Interviewer: The target is a bacterial DUF501 domain-containing protein, with this sequence: MDDADRNRVAELLGRTPEGAFEVVVRDPADDPVGTPVVIRNHPLLDDGRPMPTRFWLVGDDLRSRVGTLESTGGVRAAEAACDPAELAAAHDRYARERDAAIPADHDGHRPSGGVGGTRLGVKCLHAHYAWFLAGGDDPVGRWVHERLKRERPDSEPGDDEEATGG

The starting design is a 74-residue minibinder: NEFEELMNNLLQHARDLLKDLIEEYKKFVRKLENGEGVPKDVIYDFLDYAREFFYIMELVVEWMIKLIKEYLAQ

Structure prediction before any mutation:
């Protein structure tokens, strides 16, 4: 990761990240390198404090679109649409991936919880979608992705999907 | 109407987040009363959870402000 990425992400977030990160998803439409869309945070901040949120959605367009989805009741809808056992397993996968990145000799407080620090259920669609875009197996992130595809008229959603997906 | 419906959804989301915070606070108090672990670890675990709660709540408020501005611009 270079200084250009650090500066771009700070601009997109409106603040300087307190820990190390990597840009793991880019939107290539804007320039040859691509504008950051998702970052993967180091599980520890620079001062050793825990960073529970492994993936942040930083791209302005997708952040706004996910926010709109949340304003239409998306958090409760996504939780209701997902099998609770699959959701719990997703939180476990998220936490295990994050924990594996903690140095083995770390002796301080460790991050806890699943996606976005969640203990149970769905707390925030932004964190789930960020993980899904980064390649995570997240039923909530997948649900968000399908909803955003329907939102764009030039996308090619199947009409029969609405009859079954409700 | 549509504006009212969207605002009600955001309010319900905020209420759900607050309920989760209250439940985590109750667990935190129980751990202190039971003497589980070093008190510093228990305190930091709750403070980290509360920090994430406020970050998410800030997003909810930003969405509410955006909706209000859009409504007023019409």
């Amino acid at each position: 990761m270079d200084d250009a990425d650090r500066n771009r992400v700070a601009e997109l977030l409106g603040r300087t990240p307190e820990g190390a990160f990597e840009v793991v998803v880019r939107d290539p439409a804007d320039d040859p390198v691509g504008t950051p869309v998702v970052i993967r945070n180091h599980p520890l901040l620079d001062d050793g404090r825990p960073m529970p949120t492994r993936f942040w959605l930083v791209g302005d367009d997708l952040r706004s679109r996910v926010g709109t989805l949340e304003s239409t009741g998306g958090v409760r809808a996504a939780e209701a649409a997902c099998d609770p056992a699959e959701l719990a397993a997703a939180h476990d996968r998220y936490a295990r991936e994050r924990d594996a990145a903690i140095p083995a000799d770390h002796d301080g407080h460790r991050p806890s919880g699943g996606v976005g620090g969640t203990r149970l259920g769905v707390k925030c669609l932004h964190a789930h979608y960020a993980w899904f875009l980064a390649g995570g197996d997240d039923p909530v992130g997948r649900w968000v992705h399908e909803r955003l595809k329907r939102e764009r008229p030039d996308s090619e959603p199947g009409d029969d999907e609405e009859a079954t997906g409700g | 109407n549509e504006f009212e419906e969207l605002m009600n959804n955001l309010l319900q989301h905020a209420r759900d987040l607050l309920k989760d915070l209250i439940e985590e606070y109750k667990k935190f108090v129980r751990k202190l009363e039971n003497g589980e672990g070093v008190p510093k670890d228990v305190i930091y675990d709750f403070l980290d959870y509360a920090r994430e709660f406020f970050y998410i709540m800030e997003l909810v408020v930003e969405w509410m402000i955006k909706l209000i501005k859009e409504y007023l611009a019409q």

Where does it sit on the target?

Designer: Its first helix lies against the target's helical residues S71, T72, V75 and R76 and reaches K123 in a loop. Its second helix crosses target loops carrying P50 to T53, H109 and C124. Every structure and binding outcome here is a computer prediction, with nothing measured.

Interviewer: Does binding rise after L6→N?

Designer: No, predicted binding stays about flat. In the binder's first helix, leucine rests on the target's T72, while asparagine rests on neighbouring S71. Both partners are small and polar, which may be why a hydrophobic residue is dispensable. The starting design remains the parent, the best so far and the basis for the next mutation.

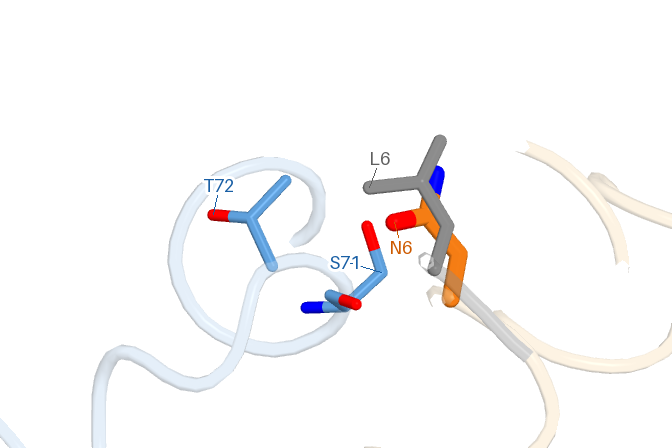
L6→N beside target S71 and T72, with the old side chain gray, the new one orange and target residues blue. Here and below, any dashes link polar atoms that lie close in one sampled model; the discussion ignores those that don't recur across predictions.

Interviewer: If the H13→E variant were made, would it lose grip on the target?

Designer: Yes, its grip is predicted to loosen. The parent's H13, in the first helix, lies against target V75 and hydrogen-bonds to the backbone of K123. The variant cannot be placed reliably, so I can only infer that a flexible, negative side chain is a poor substitute for that ring. Histidine stays.

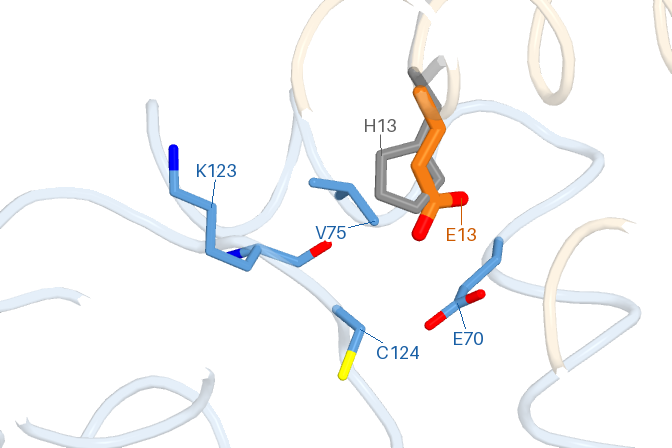
H13→E with target E70, V75, K123 and C124.

Interviewer: Do D16→L and D41→E together weaken the interaction?

Designer: Yes, they weaken the modelled interaction. Binder D16, in the first helix, forms a salt bridge with target R76, while D41, in the second, only grazes target H109. The new contacts are uncertain. Leucine cannot form a salt bridge, making it the likelier culprit, but the two effects are not separated. Neither mutation is kept.

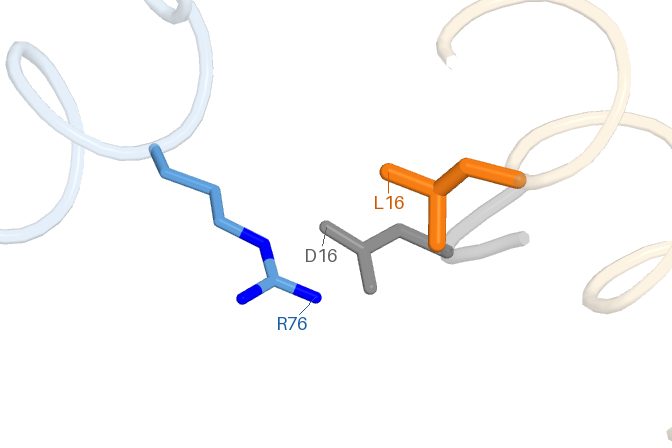
D16→L with target R76.

Interviewer: After R51→A and I56→T, does the binder bind more or less avidly?

Designer: Less avidly, by prediction, so the parent stands. Both sit in the second helix. Alanine removes a positive charge near the target's R49, also positive, but makes no lasting contact. Threonine touches target C124 as isoleucine does, though it is smaller and more polar. The backbone of binder D45 also loses its hydrogen bond to target H109. Any relief of repulsion seems outweighed, but I cannot blame either mutation alone.

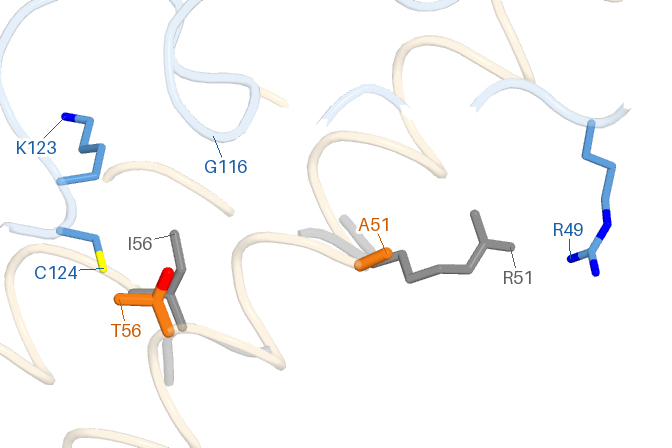
R51→A and I56→T with target R49, G116, K123 and C124.

Interviewer: Should I expect I56→S alone to leave binding intact, or change it?

Designer: Expect a change for the worse. The parent's isoleucine sits against target C124, whereas the serine design has no dependable placement. That suggests this spot needs nonpolar bulk, which would fit the threonine design too. I56 is retained.

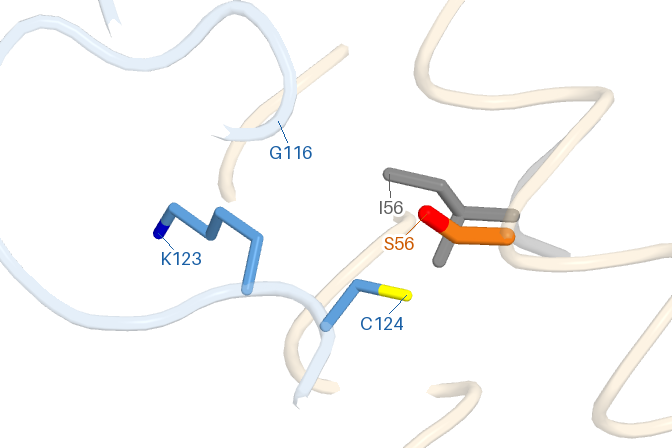
I56→S with target G116, K123 and C124.

Interviewer: What does L10→A do to binding?

Designer: It weakens predicted binding and is dropped. Leucine reaches from the first helix to the target's S71. With alanine, the arrangement of the complex is uncertain; a lone methyl group is probably too short to fill the same space.

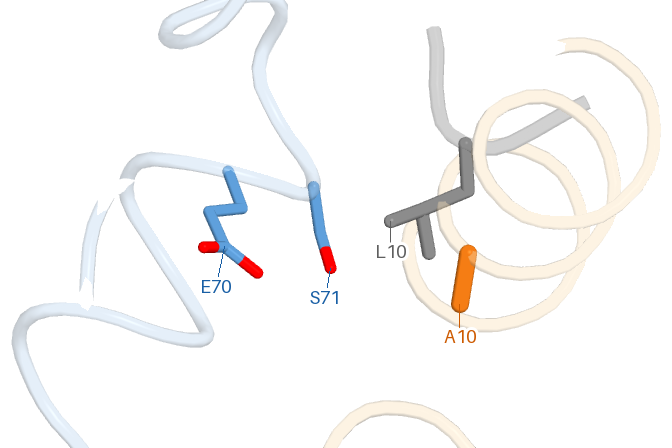
L10→A with target E70 and S71.

Interviewer: Tell me whether binding rises after W63→Q.

Designer: Yes, predicted binding rises greatly. Both side chains, late in the second helix, lie against target G67. With glutamine, binder K66 gains hydrogen bonds to target T68 and the backbone of S64, although the bond from binder D45's backbone to target H109 goes. Glycine leaves a helix surface open to close approach, and bulky tryptophan may hold the binder off where a slimmer, polar side chain lets it settle. This design becomes the parent.

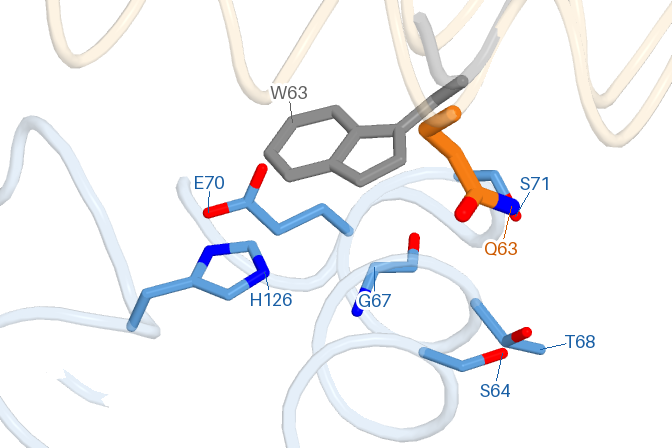
W63→Q with target S64, G67, T68, E70, S71 and H126.

Interviewer: Would a Y44→H variant of that parent lose its grip?

Designer: No, its computed grip stays about the same. Either ring on the second helix leans on target H109, and histidine adds a hydrogen bond to it. Such a bond may gain little when it replaces bonds to water. Tyrosine stays.

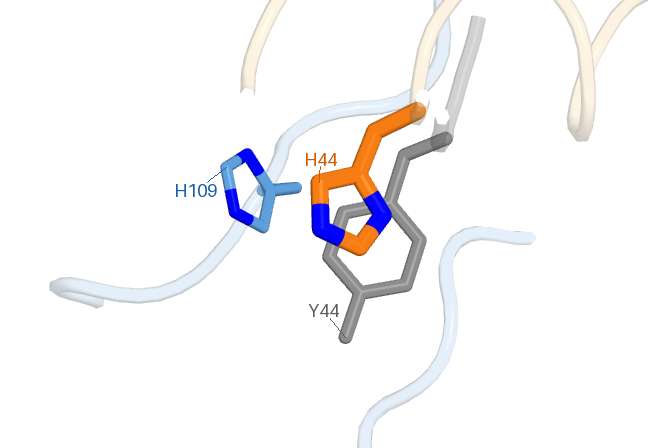
Y44→H with target H109.

Interviewer: With Q63 in place, does L6→N weaken the interaction?

Designer: No, the predicted interaction is essentially unaffected. Leucine now touches both S71 and T72 on the target, and asparagine only S71, so the T72 contact appears to matter little. The parent is unchanged.

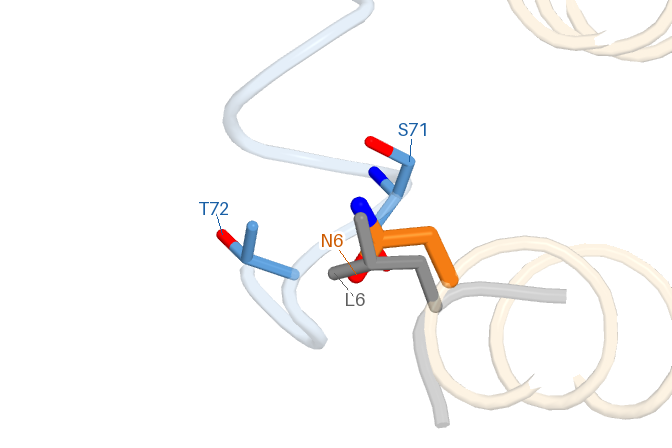
L6→N with target S71 and T72.

Interviewer: After N9→L and D48→A, is binding more or less avid?

Designer: Far less avid, according to the prediction. In the first helix, N9 touches target S71 and hydrogen-bonds to its backbone; leucine's side chain cannot make that bond and meets T72 instead. In the second, D48 contacts target P50 and P52, while alanine reaches only P52. Binder L6 also loses target S71, and binder K66 its bond to the S64 backbone. Either mutation or both could be responsible, and both are discarded.

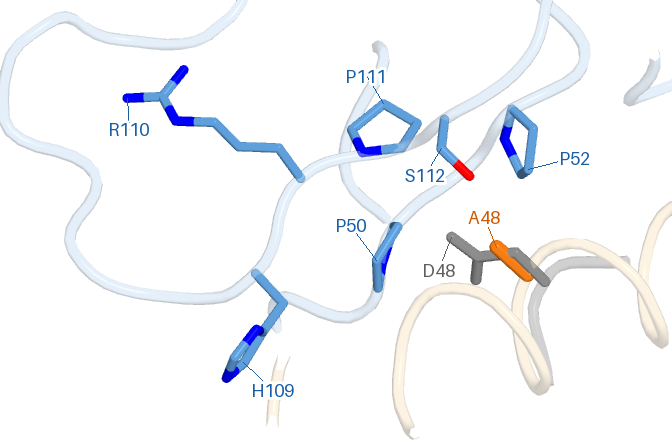
D48→A with target P50, P52 and H109 to S112.

Interviewer: Should N34→K leave binding intact, or change it?

Designer: It is expected to leave it intact. At this first-helix position, neither asparagine nor lysine keeps any contact with the target, so the added charge presumably has little to act on. It is not carried forward.

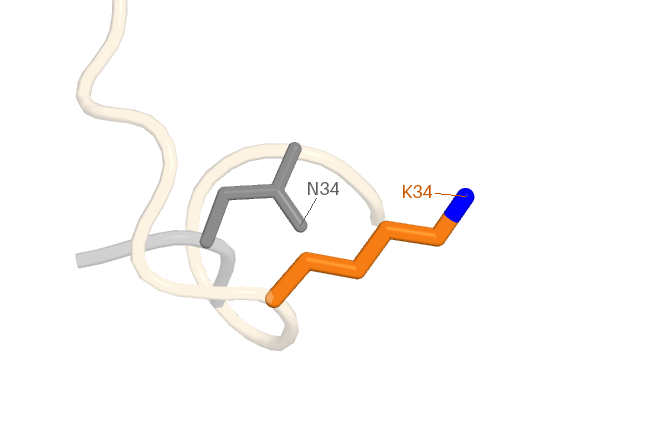
N34→K, with no target residue near enough to draw.

Interviewer: What does L10→I do to binding?

Designer: Nothing notable; modelled binding holds steady. Like leucine in this parent, isoleucine lies against target E70 and S71, and their similar size and hydrophobicity probably suffice. Elsewhere, binder Y49 meets target R119 and binder Q63 hydrogen-bonds to S71, while binder E52 and I56 lose packing against target T53 and G116, respectively. Leucine stays.

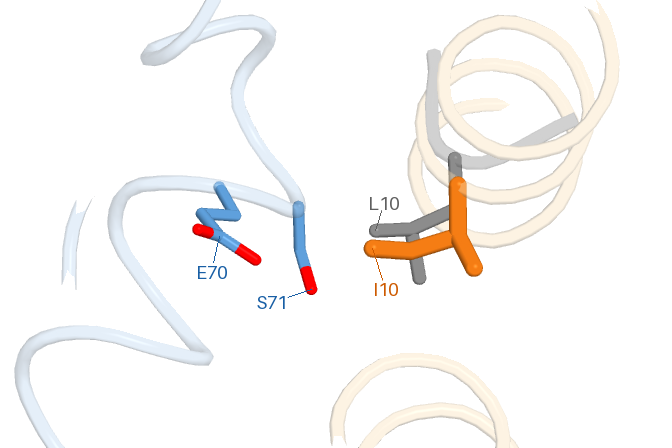
L10→I with target E70 and S71.

Interviewer: Does binding rise after L10→K?

Designer: No, predicted binding falls sharply. Lysine keeps the contact with target S71 and forms a salt bridge with E70, which leucine merely touches, so the contacts alone do not explain the fall. Partly burying a charge may cost more than the bridge repays. Taken with alanine and isoleucine, this points to a need for a sizeable nonpolar residue, and the parent keeps L10.

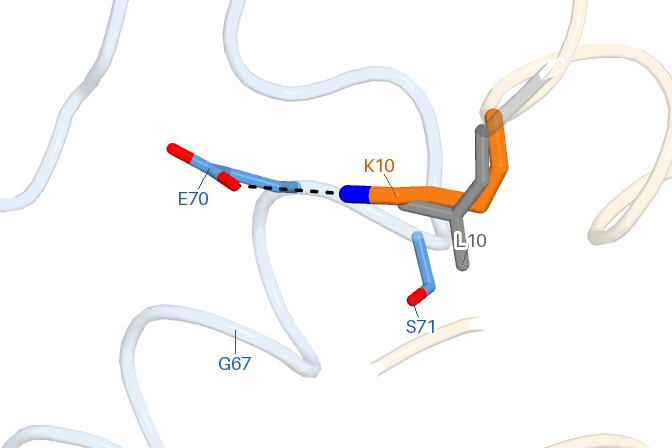
L10→K with target G67, E70 and S71.

Interviewer: If the L59→N variant were made, would it lose grip?

Designer: Yes, its modelled grip loosens, so it is set aside. Both second-helix side chains touch target H126, and binder R51 even gains a contact with target P52. No lost contact accounts for the result. Perhaps leucine covers the histidine ring better than a polar amide can.

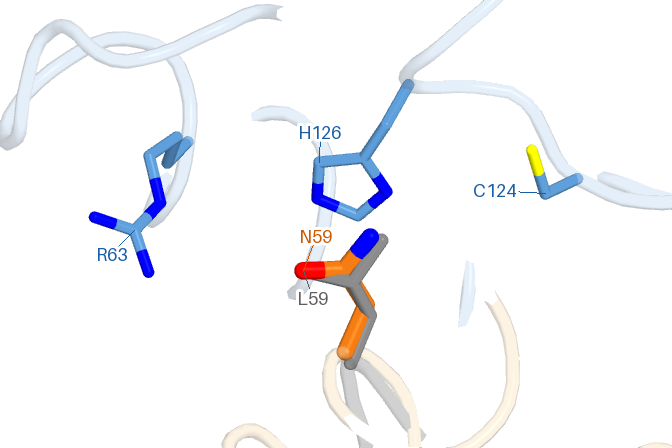
L59→N with target R63, C124 and H126.

Interviewer: Does L6→N combined with N8→K weaken the interaction?

Designer: No, the computed interaction is much the same. Binder position 6 again keeps target S71 and gives up T72, while position 8, also in the first helix, has no stable target contact before or after. Binder Q63 gains a hydrogen bond to target S71 without evident benefit. The parent stands.

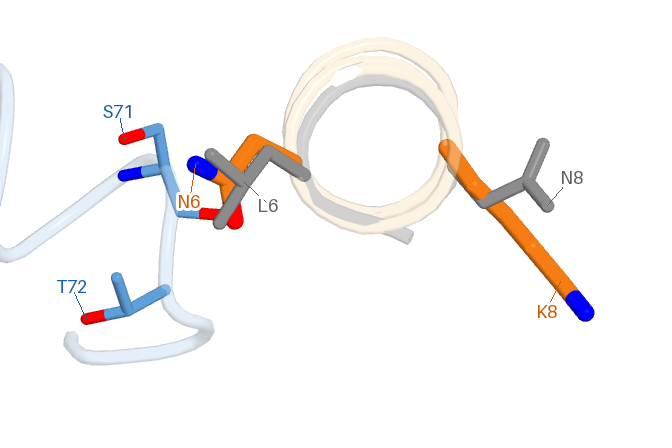
L6→N and N8→K with target S71 and T72.

Interviewer: After L6→N with P39→V, does the binder bind more or less avidly?

Designer: More avidly, the prediction suggests. N6 touches only target S71, as before, and neither proline nor valine at binder position 39 holds a target contact. Further along the second helix, however, Y44 gains contact with target P50, R51 with target P52, and D48 hydrogen-bonds to target S112. Since L6→N alone changes little, P39→V seems responsible, by itself or in combination. Replacing proline frees the backbone and may let this helix seat differently. Both mutations enter the new parent.

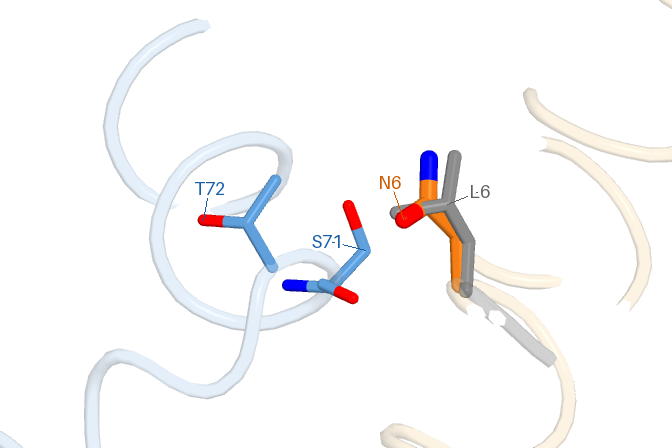
L6→N with target S71 and T72.

Interviewer: Should I expect H13→F with E52→V to leave binding intact, or change it?

Designer: Expect it to change for the worse. Phenylalanine keeps target V75 and adds E70 and C124, but lacks histidine's hydrogen bond to the K123 backbone. Valine, in the second helix, keeps target P52, G116 and G117, but loses T53, which glutamate hydrogen-bonds through both backbone and side chain. Binder Y55 gains a bond to target E18, while binder Y44, I56 and L59 each lose a contact. The added hydrophobic surface apparently cannot replace the polar bonds, though each mutation's share is unknown. Neither is kept.

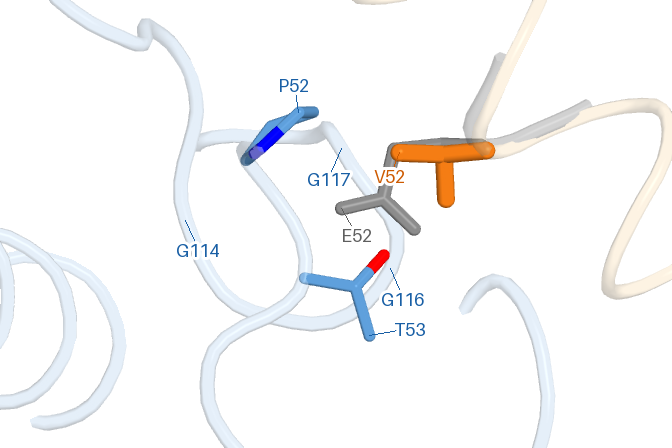
E52→V with target P52, T53, G114, G116 and G117.

Interviewer: What does R51→V do to binding?

Designer: Very little; predicted binding holds steady. In this parent, arginine forms a salt bridge with target E18 but also sits near positive R49. Valine gives up both attraction and repulsion, which may cancel, and still touches target P52. Binder D48 switches its hydrogen bonding from target S112 to H109. Arginine stays.

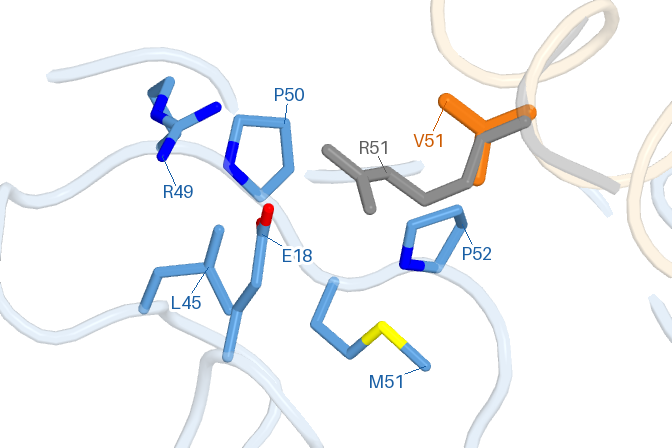
R51→V with target E18, L45 and R49 to P52.

Interviewer: Which design is best overall?

Designer: The one carrying L6→N, P39→V and W63→Q, predicted to bind far better than the start, with a confidently modelled interface. Its sequence is: NEFEENMNNLLQHARDLLKDLIEEYKKFVRKLENGEGVVKDVIYDFLDYAREFFYIMELVVEQMIKLIKEYLAQ

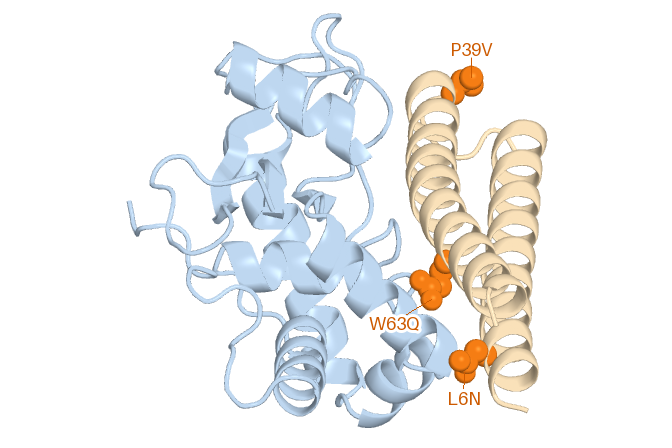
The final complex, with the target pale blue, the binder pale orange and the side chains that differ from the start as orange spheres.

Interviewer: So what does this target want from a binder?

Designer: The predictions favor sizeable nonpolar side chains at binder positions 10, 56 and 59, against target S71, C124 and H126, respectively. They favor histidine at 13, by the target's V75 and K123, and glutamine over tryptophan at 63, facing G67, with binder K66 bonding nearby. Valine appears preferable to proline at 39, at least alongside N6.

They also support keeping the binder's polar contacts: N9 with target S71, D16 with R76, D48 with S112 and E52 with T53, though that evidence comes from paired mutations. Binder positions 6, 8, 34 and 44 tolerate the substitutions tried, and 51 accepts valine. The predictions argue against shrinking the nonpolar contacts or making them polar, against glutamate at 13, and especially against lysine at 10, even with a salt bridge on offer.